The target is a blue (type 1) copper domain-containing protein from Emiliania huxleyi.

Target sequence: MATTLDWGFSCNAPAGAFCQEASITVQTCETVKWVARGGHQVVSGIRPNPDGTFASEWLSSGQSFSFKFEEPGEYPFYCPPHANMNAKITVWPA

Starting nanobody binder, numbered sequentially along the chain: QVQLVESGGGSVQPGGSLRLSCVVSGYTLSSFSMGWFRQVPGKGLEWVSGIDAGTGSTYYADSVKGRFTISQDNAKNTVYLQMNSLKPEDTAMYYCAAMRDSRSSGSVEFYWGKGTQVTVSS

The two are predicted to dock like this:
Amino acid sequence: MATTLDWGFSCNAPAGAFCQEASITVQTCETVKWVARGGHQVVSGIRPNPDGTFASEWLSSGQSFSFKFEEPGEYPFYCPPHANMNAKITVWPA
Amino acid sequence: QVQLVESGGGSVQPGGSLRLSCVVSGYTLSSFSMGWFRQVPGKGLEWVSGIDAGTGSTYYADSVKGRFTISQDNAKNTVYLQMNSLKPEDTAMYYCAAMRDSRSSGSVEFYWGKGTQVTVSS
Repeated sequence: MATTLDWGFSCNAPAGAFCQEASITVQTCETVKWVARGGHQVVSGIRPNPDGTFASEWLSSGQSFSFKFEEPGEYPFYCPPHANMNAKITVWPA
Repeated sequence: QVQLVESGGGSVQPGGSLRLSCVVSGYTLSSFSMGWFRQVPGKGLEWVSGIDAGTGSTYYADSVKGRFTISQDNAKNTVYLQMNSLKPEDTAMYYCAAMRDSRSSGSVEFYWGKGTQVTVSS
């Protein structure tokens, strides 16, 4: 199963918090597809500290990045140059 | 010790409604992501709905969108699942679950209730 999320400035939450607009819940073995709205990057971790779980290249508007979640847990992510782009994927067992 | 106790199950006719409750003890509800799962005998668990601890956002499986509503009352340490427009296909044992990801200081924690039966038949 794949879930698409929009990744852009509609996400507006300071470091340490997570915006509702880009914070979604999936089950293991689901793929999430980030679709950039504007120029952005997807980096797992709590800024400024990447955790190494996933990272995209820089995405131009309309480009996408996908990642398949095979382990349950909570996966924060952010866009490095944009201080208020902070969100989280929550993954439950299937 | 963390405990989750579901209640509110029962038998209803198609089109009916039920409200499930999950009373949580042993921790503060707001520190966990909460979910509802269901299982028909002989099949795997199906995720139904969830609430994210950090954002408070609610999520639903496609099969229940528009019919089920998850909510929580932090003062009562209780999570609810309002189930409207019930169908025979919703017949299952319903389980409440909690997850906290503490990988910075530990591991991912999961807790499950013992379930409450929902039966939808004419």

All structures and effects described here come from computation, and none from experiment.

## Round 1: positions 33 and 55

The binder receives two mutations, serine 33 to threonine in CDR1 and threonine 55 to tryptophan in CDR2. Ser33 hydrogen-bonds to target Glu74, while Thr55 only grazes target Phe18. Predicted binding is stronger, and this variant becomes the incumbent. Thr33 keeps the hydrogen bond, and Trp55 lies against target Gly16 and Ala17. A broad ring covering these small loop residues is a plausible benefit, although the round does not separate the two mutations.

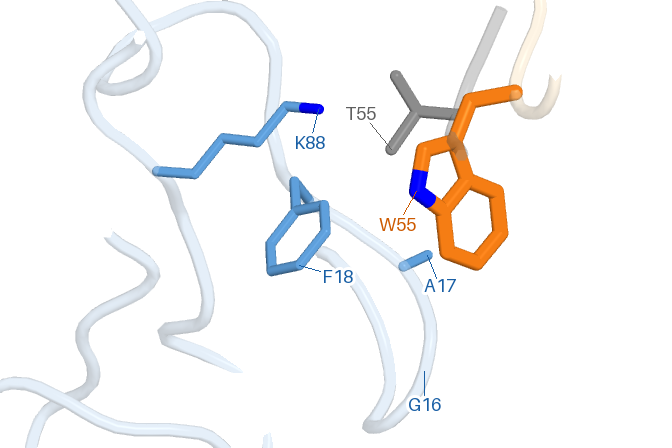
Threonine 55 to tryptophan, with the old side chain gray and overlaid on the new pose, the new one orange, and target Gly16, Ala17, Phe18 and Lys88 blue. Here and below, any dashes link polar atoms that lie close in one sampled model; the text goes by what most predictions agree on, which may be fewer bonds.

## Round 2: position 59

Mutating tyrosine 59 to tryptophan enlarges a CDR2 residue in light contact with target Ser23 and Thr25. The modelled interaction gets weaker, so Tyr59 stays. The tryptophan rests on Ser23 and hydrogen-bonds to its backbone, apparent gains that do not explain the result.

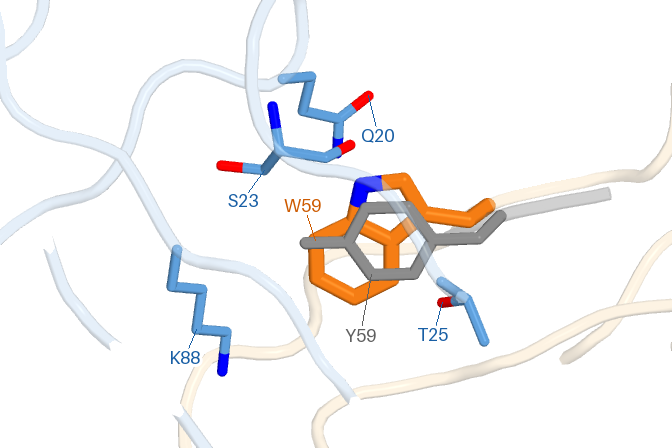
Tyrosine 59 to tryptophan, with target Gln20, Ser23, Thr25 and Lys88.

## Round 3: position 97

In CDR3, alanine 97 to isoleucine replaces a methyl group that sits against target Trp92. Predicted binding is weaker than for the incumbent. Isoleucine still meets Trp92, so its larger, branched side chain may simply fit less well beside the ring.

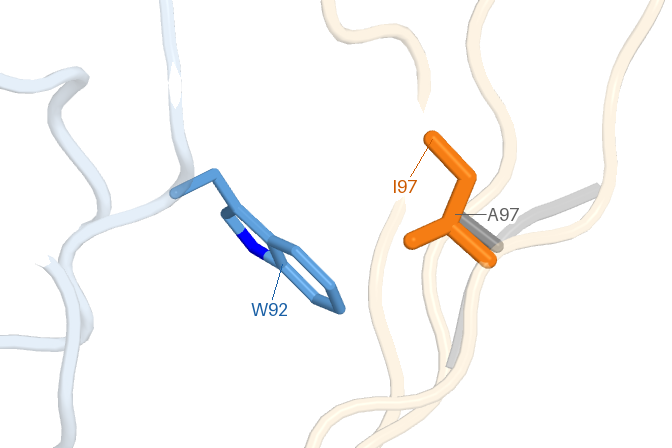
Alanine 97 to isoleucine beside target Trp92.

## Round 4: position 98

The neighbouring CDR3 residue, which only brushes target Trp92, changes from alanine 98 to leucine. The modelled interaction becomes far weaker, and Ala98 is retained. The variant cannot be placed reliably on the target, leaving the cause unresolved.

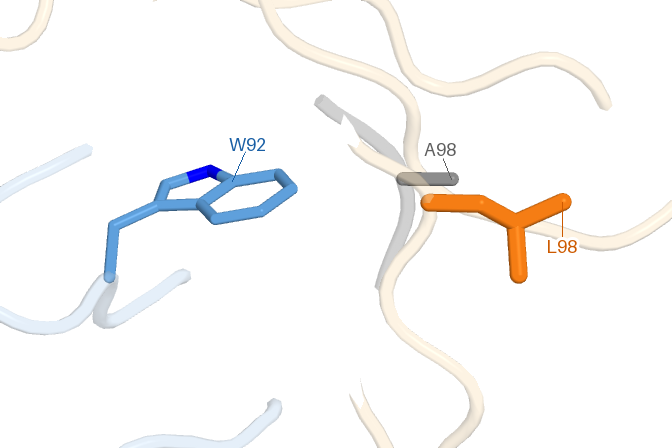
Alanine 98 to leucine near target Trp92.

## Round 5: position 55

Tryptophan 55 to asparagine alters the CDR2 residue covering target Gly16 and Ala17. Predicted binding is much weaker, and the incumbent stands. No dependable pose emerges, but a small polar amide probably cannot replace the ring's broad surface. Since Thr33 is unchanged, the comparison supports a contribution from Trp55 itself.

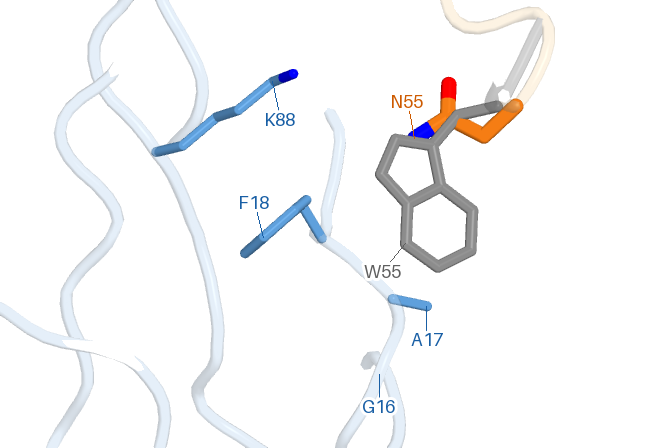
Tryptophan 55 to asparagine, overlaid on the earlier pose, with target Gly16, Ala17, Phe18 and Lys88.

## Round 6: position 97

Alanine 97 to threonine again changes the methyl group lying against target Trp92. The result is a far weaker modelled interaction, and alanine stays. Threonine preserves the contact but, like isoleucine, branches close to the backbone. Both results suggest limited room, and burying a hydroxyl may add a further cost.

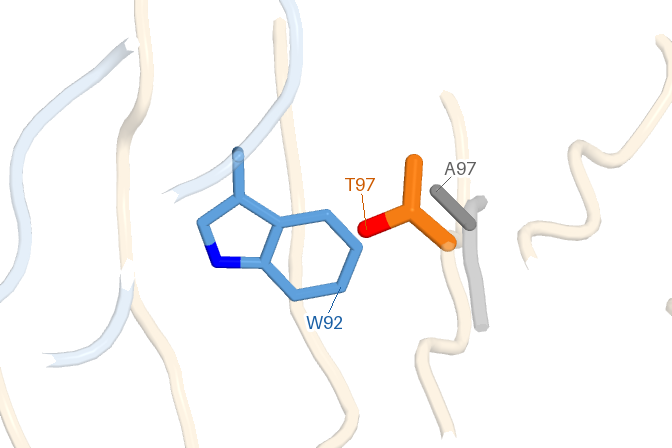
Alanine 97 to threonine beside target Trp92.

## Round 7: position 103

The mutation is arginine 103 to leucine in CDR3, where the incumbent makes marginal contact with target Pro76. Predicted binding weakens, so Arg103 is kept. Leucine finds no lasting partner on the target. Arginine's reach and polarity may matter, since in the starting model it hydrogen-bonds to the backbone of target Glu74.

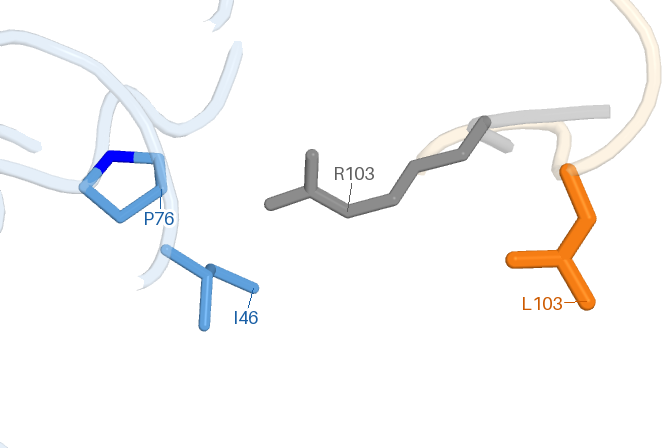
Arginine 103 to leucine, with target Ile46 and Pro76.

## Round 8: position 59

Tyrosine 59 to proline exchanges the CDR2 ring that skims target Ser23 and Thr25. The modelled interaction is weaker, and the mutation is dropped. Proline keeps only a faint contact with Thr25, and the backbone of binder Thr58 loses its hydrogen bond to target Gln20. Besides removing aromatic surface, proline may distort the adjacent backbone.

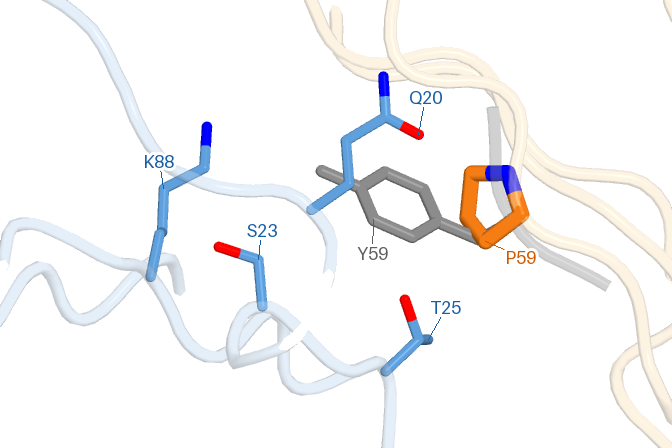
Tyrosine 59 to proline, with target Gln20, Ser23, Thr25 and Lys88.

## Round 9: position 57

Serine 57 to leucine changes a CDR2 residue with no consistent target contact. Predicted binding is stronger, making this the new incumbent. Leu57 nestles against target Phe18, Gln20, Ser23 and Lys88, although binder Met99 loses contact with target Glu74. Leucine probably fills space that serine leaves empty, meeting the phenyl ring and the nonpolar parts of the surrounding side chains.

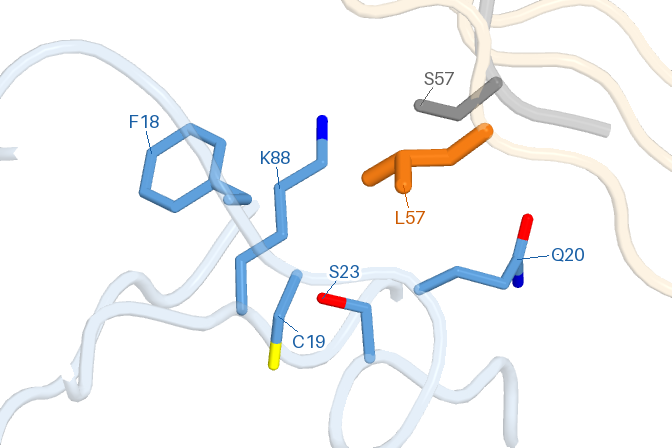
Serine 57 to leucine among target Phe18, Cys19, Gln20, Ser23 and Lys88.

## Round 10: position 54

Glycine 54 to arginine adds a side chain at another CDR2 position lacking a steady partner. The modelled interaction gets stronger, and Arg54 is carried forward. The contacts do not account for this: Arg54 lies near the like charge of target Lys88, and binder Arg103 loses a hydrogen bond to target Tyr75. Attraction to nearby target Glu74 is possible, but no salt bridge to it appears.

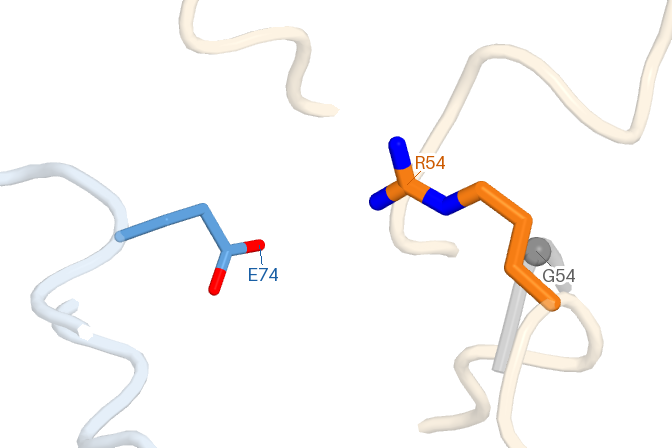
Glycine 54 to arginine, with target Glu74.

## Round 11: position 101

In CDR3, aspartate 101 to isoleucine replaces a residue that rests on target Gly73 and Glu74 and hydrogen-bonds to the Glu74 backbone. Predicted binding is about the same, so the incumbent remains. Isoleucine keeps the packing without the hydrogen bond, while binder Arg54 gains a salt bridge to Glu74. The loss and the gain may offset each other.

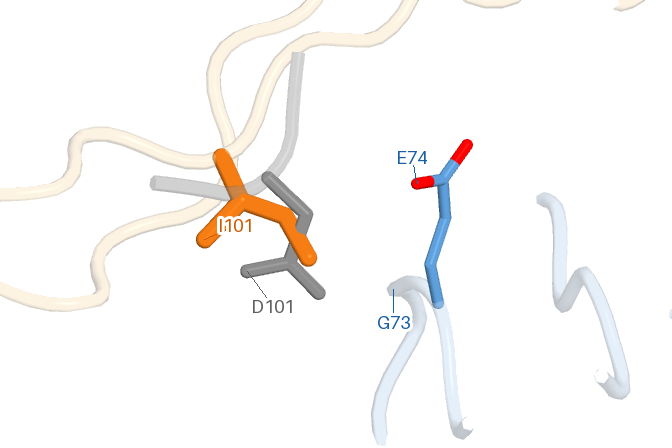
Aspartate 101 to isoleucine beside target Gly73 and Glu74.

## Round 12: positions 99 and 102

This round combines methionine 99 to leucine with serine 102 to arginine, both in CDR3. Met99 contacts target Gly73, Glu74, Thr90 and Trp92, whereas Ser102 has no regular partner. The modelled interaction is essentially unchanged, and neither mutation is kept. Leu99 reaches only Glu74 and Trp92, and Arg102 remains unengaged. Binder Arg103 regains its hydrogen bond to target Tyr75 as binder Phe110 loses contact with Trp92, so the effects may balance.

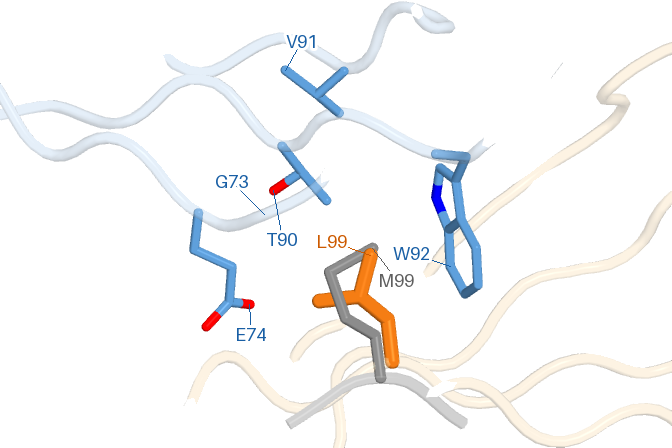
Methionine 99 to leucine, with target Gly73, Glu74, Thr90, Val91 and Trp92.

## Round 13: positions 59 and 101

Tyrosine 59 to valine is paired with aspartate 101 to serine. Tyr59 now lies along target Ser23, Ile24 and Thr25, and Asp101 meets target Gly73 and Glu74, bonding to the latter's backbone. Predicted binding is weaker, and both are discarded. Val59 merely skims target Gln20, Ser23 and Thr25, while Ser101 hydrogen-bonds to Glu74. Binder Thr33 gains a hydrogen bond to target Lys88, and binder Arg54 a salt bridge to Glu74. These polar gains may fail to offset the lost packing, though neither mutation can be blamed alone.

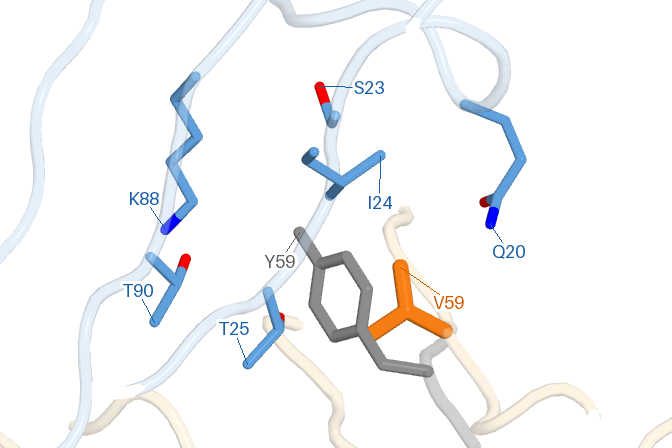
Tyrosine 59 to valine, with target residues including Gln20, Ser23, Ile24 and Thr25.

## Round 14: positions 59 and 110

The mutations are tyrosine 59 to phenylalanine and, in CDR3, phenylalanine 110 to serine. Tyr59 covers target Ser23 through Thr25, and Phe110 sits against target Pro72, Trp92 and Pro93. The modelled interaction gets far weaker, leaving the incumbent in place. The pose is too uncertain to assign contacts. Removing an aromatic ring from the nonpolar proline and tryptophan patch is a plausible cause, but it is not tested alone.

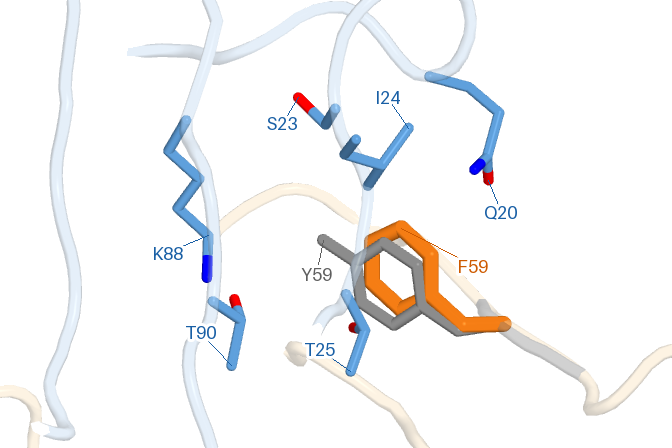
Tyrosine 59 to phenylalanine, overlaid on the earlier pose, with target residues including Ser23, Ile24 and Thr25.

## Round 15: positions 59 and 98

Tyrosine 59 to phenylalanine now accompanies alanine 98 to methionine. Tyr59 rests on target Ser23 through Thr25, and Ala98 lightly touches target Trp92. Predicted binding hardly changes, and the incumbent is retained. Both new residues preserve those contacts, although binder Asp101 loses its packing against target Gly73. The tyrosine hydroxyl thus seems dispensable, which points toward the loss of Phe110 in round 14. Tolerance of methionine also suggests that size alone does not explain the leucine result at position 98.

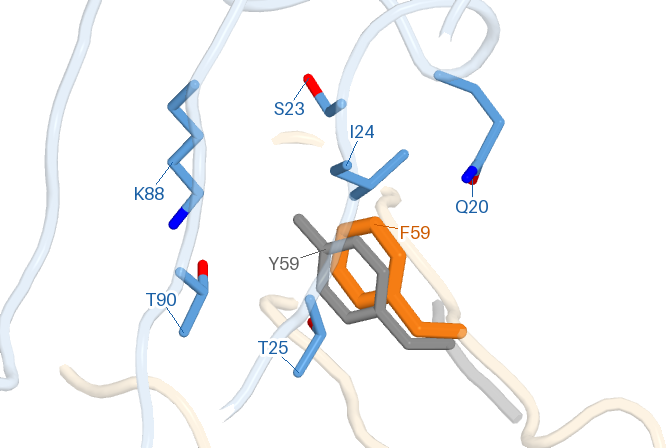
Tyrosine 59 to phenylalanine, with target residues including Ser23, Ile24 and Thr25.

## Round 16: positions 52 and 57

CDR2 receives aspartate 52 to tyrosine and leucine 57 to aspartate. Asp52 lies against target Lys88 and forms a salt bridge with it, close to the like charge of target Glu74. Leu57 contacts target Phe18, Gln20, Ser23 and Lys88. Predicted binding is far weaker, and neither mutation is adopted.

Tyr52 touches Lys88 without a salt bridge, and Asp57 only grazes Phe18. Binder Trp55 loses target Ala17, binder Tyr59 trades target Ile24 for Gln20, and binder Arg54 is no longer close to Lys88. Losing the charge pair, the nonpolar packing or both probably shifts the loop.

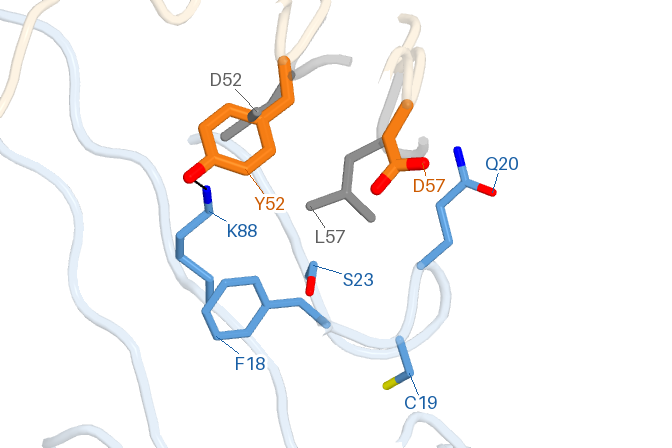
Leucine 57 to aspartate and aspartate 52 to tyrosine, with target Phe18, Cys19, Gln20, Ser23 and Lys88.

## The final design and what the predictions favor

The best design is the incumbent from round 10, carrying Thr33, Arg54, Trp55 and Leu57. Its predicted binding is far stronger than that of the starting nanobody, and its interface is modelled with moderate confidence.

Final sequence: QVQLVESGGGSVQPGGSLRLSCVVSGYTLSSFTMGWFRQVPGKGLEWVSGIDARWGLTYYADSVKGRFTISQDNAKNTVYLQMNSLKPEDTAMYYCAAMRDSRSSGSVEFYWGKGTQVTVSS

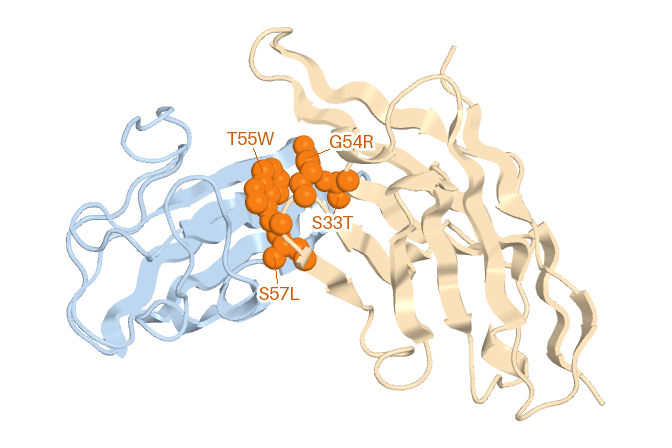
The final complex, with the target pale blue, the binder pale orange and side chains that differ from the start as orange spheres.

The predictions favor nonpolar coverage of two target regions. Along target Gly16 to Thr25, the binder does best with a broad aromatic at 55, a hydrophobic residue such as leucine at 57, and tyrosine or probably phenylalanine at 59, with framework Trp47 alongside. Around target Trp92, the favored arrangement is a small alanine at 97 together with binder Phe37, Phe110 and a nonpolar side chain at 99.

Between these regions, target Glu74 and Lys88 take polar partners: binder Thr33 and Arg103 hydrogen-bond to the former, and Asp52 pairs with the latter. Arginine is favored over glycine at 54 for unclear reasons, while position 101 accepts aspartate or isoleucine.

The predictions argue against branched residues at 97, leucine at 98 or 103, asparagine at 55, and tryptophan or proline at 59. On the less direct evidence of paired mutations, they also disfavor removing the ring at 59 or 110, or combining a charge at 57 with loss of the Asp52 salt bridge.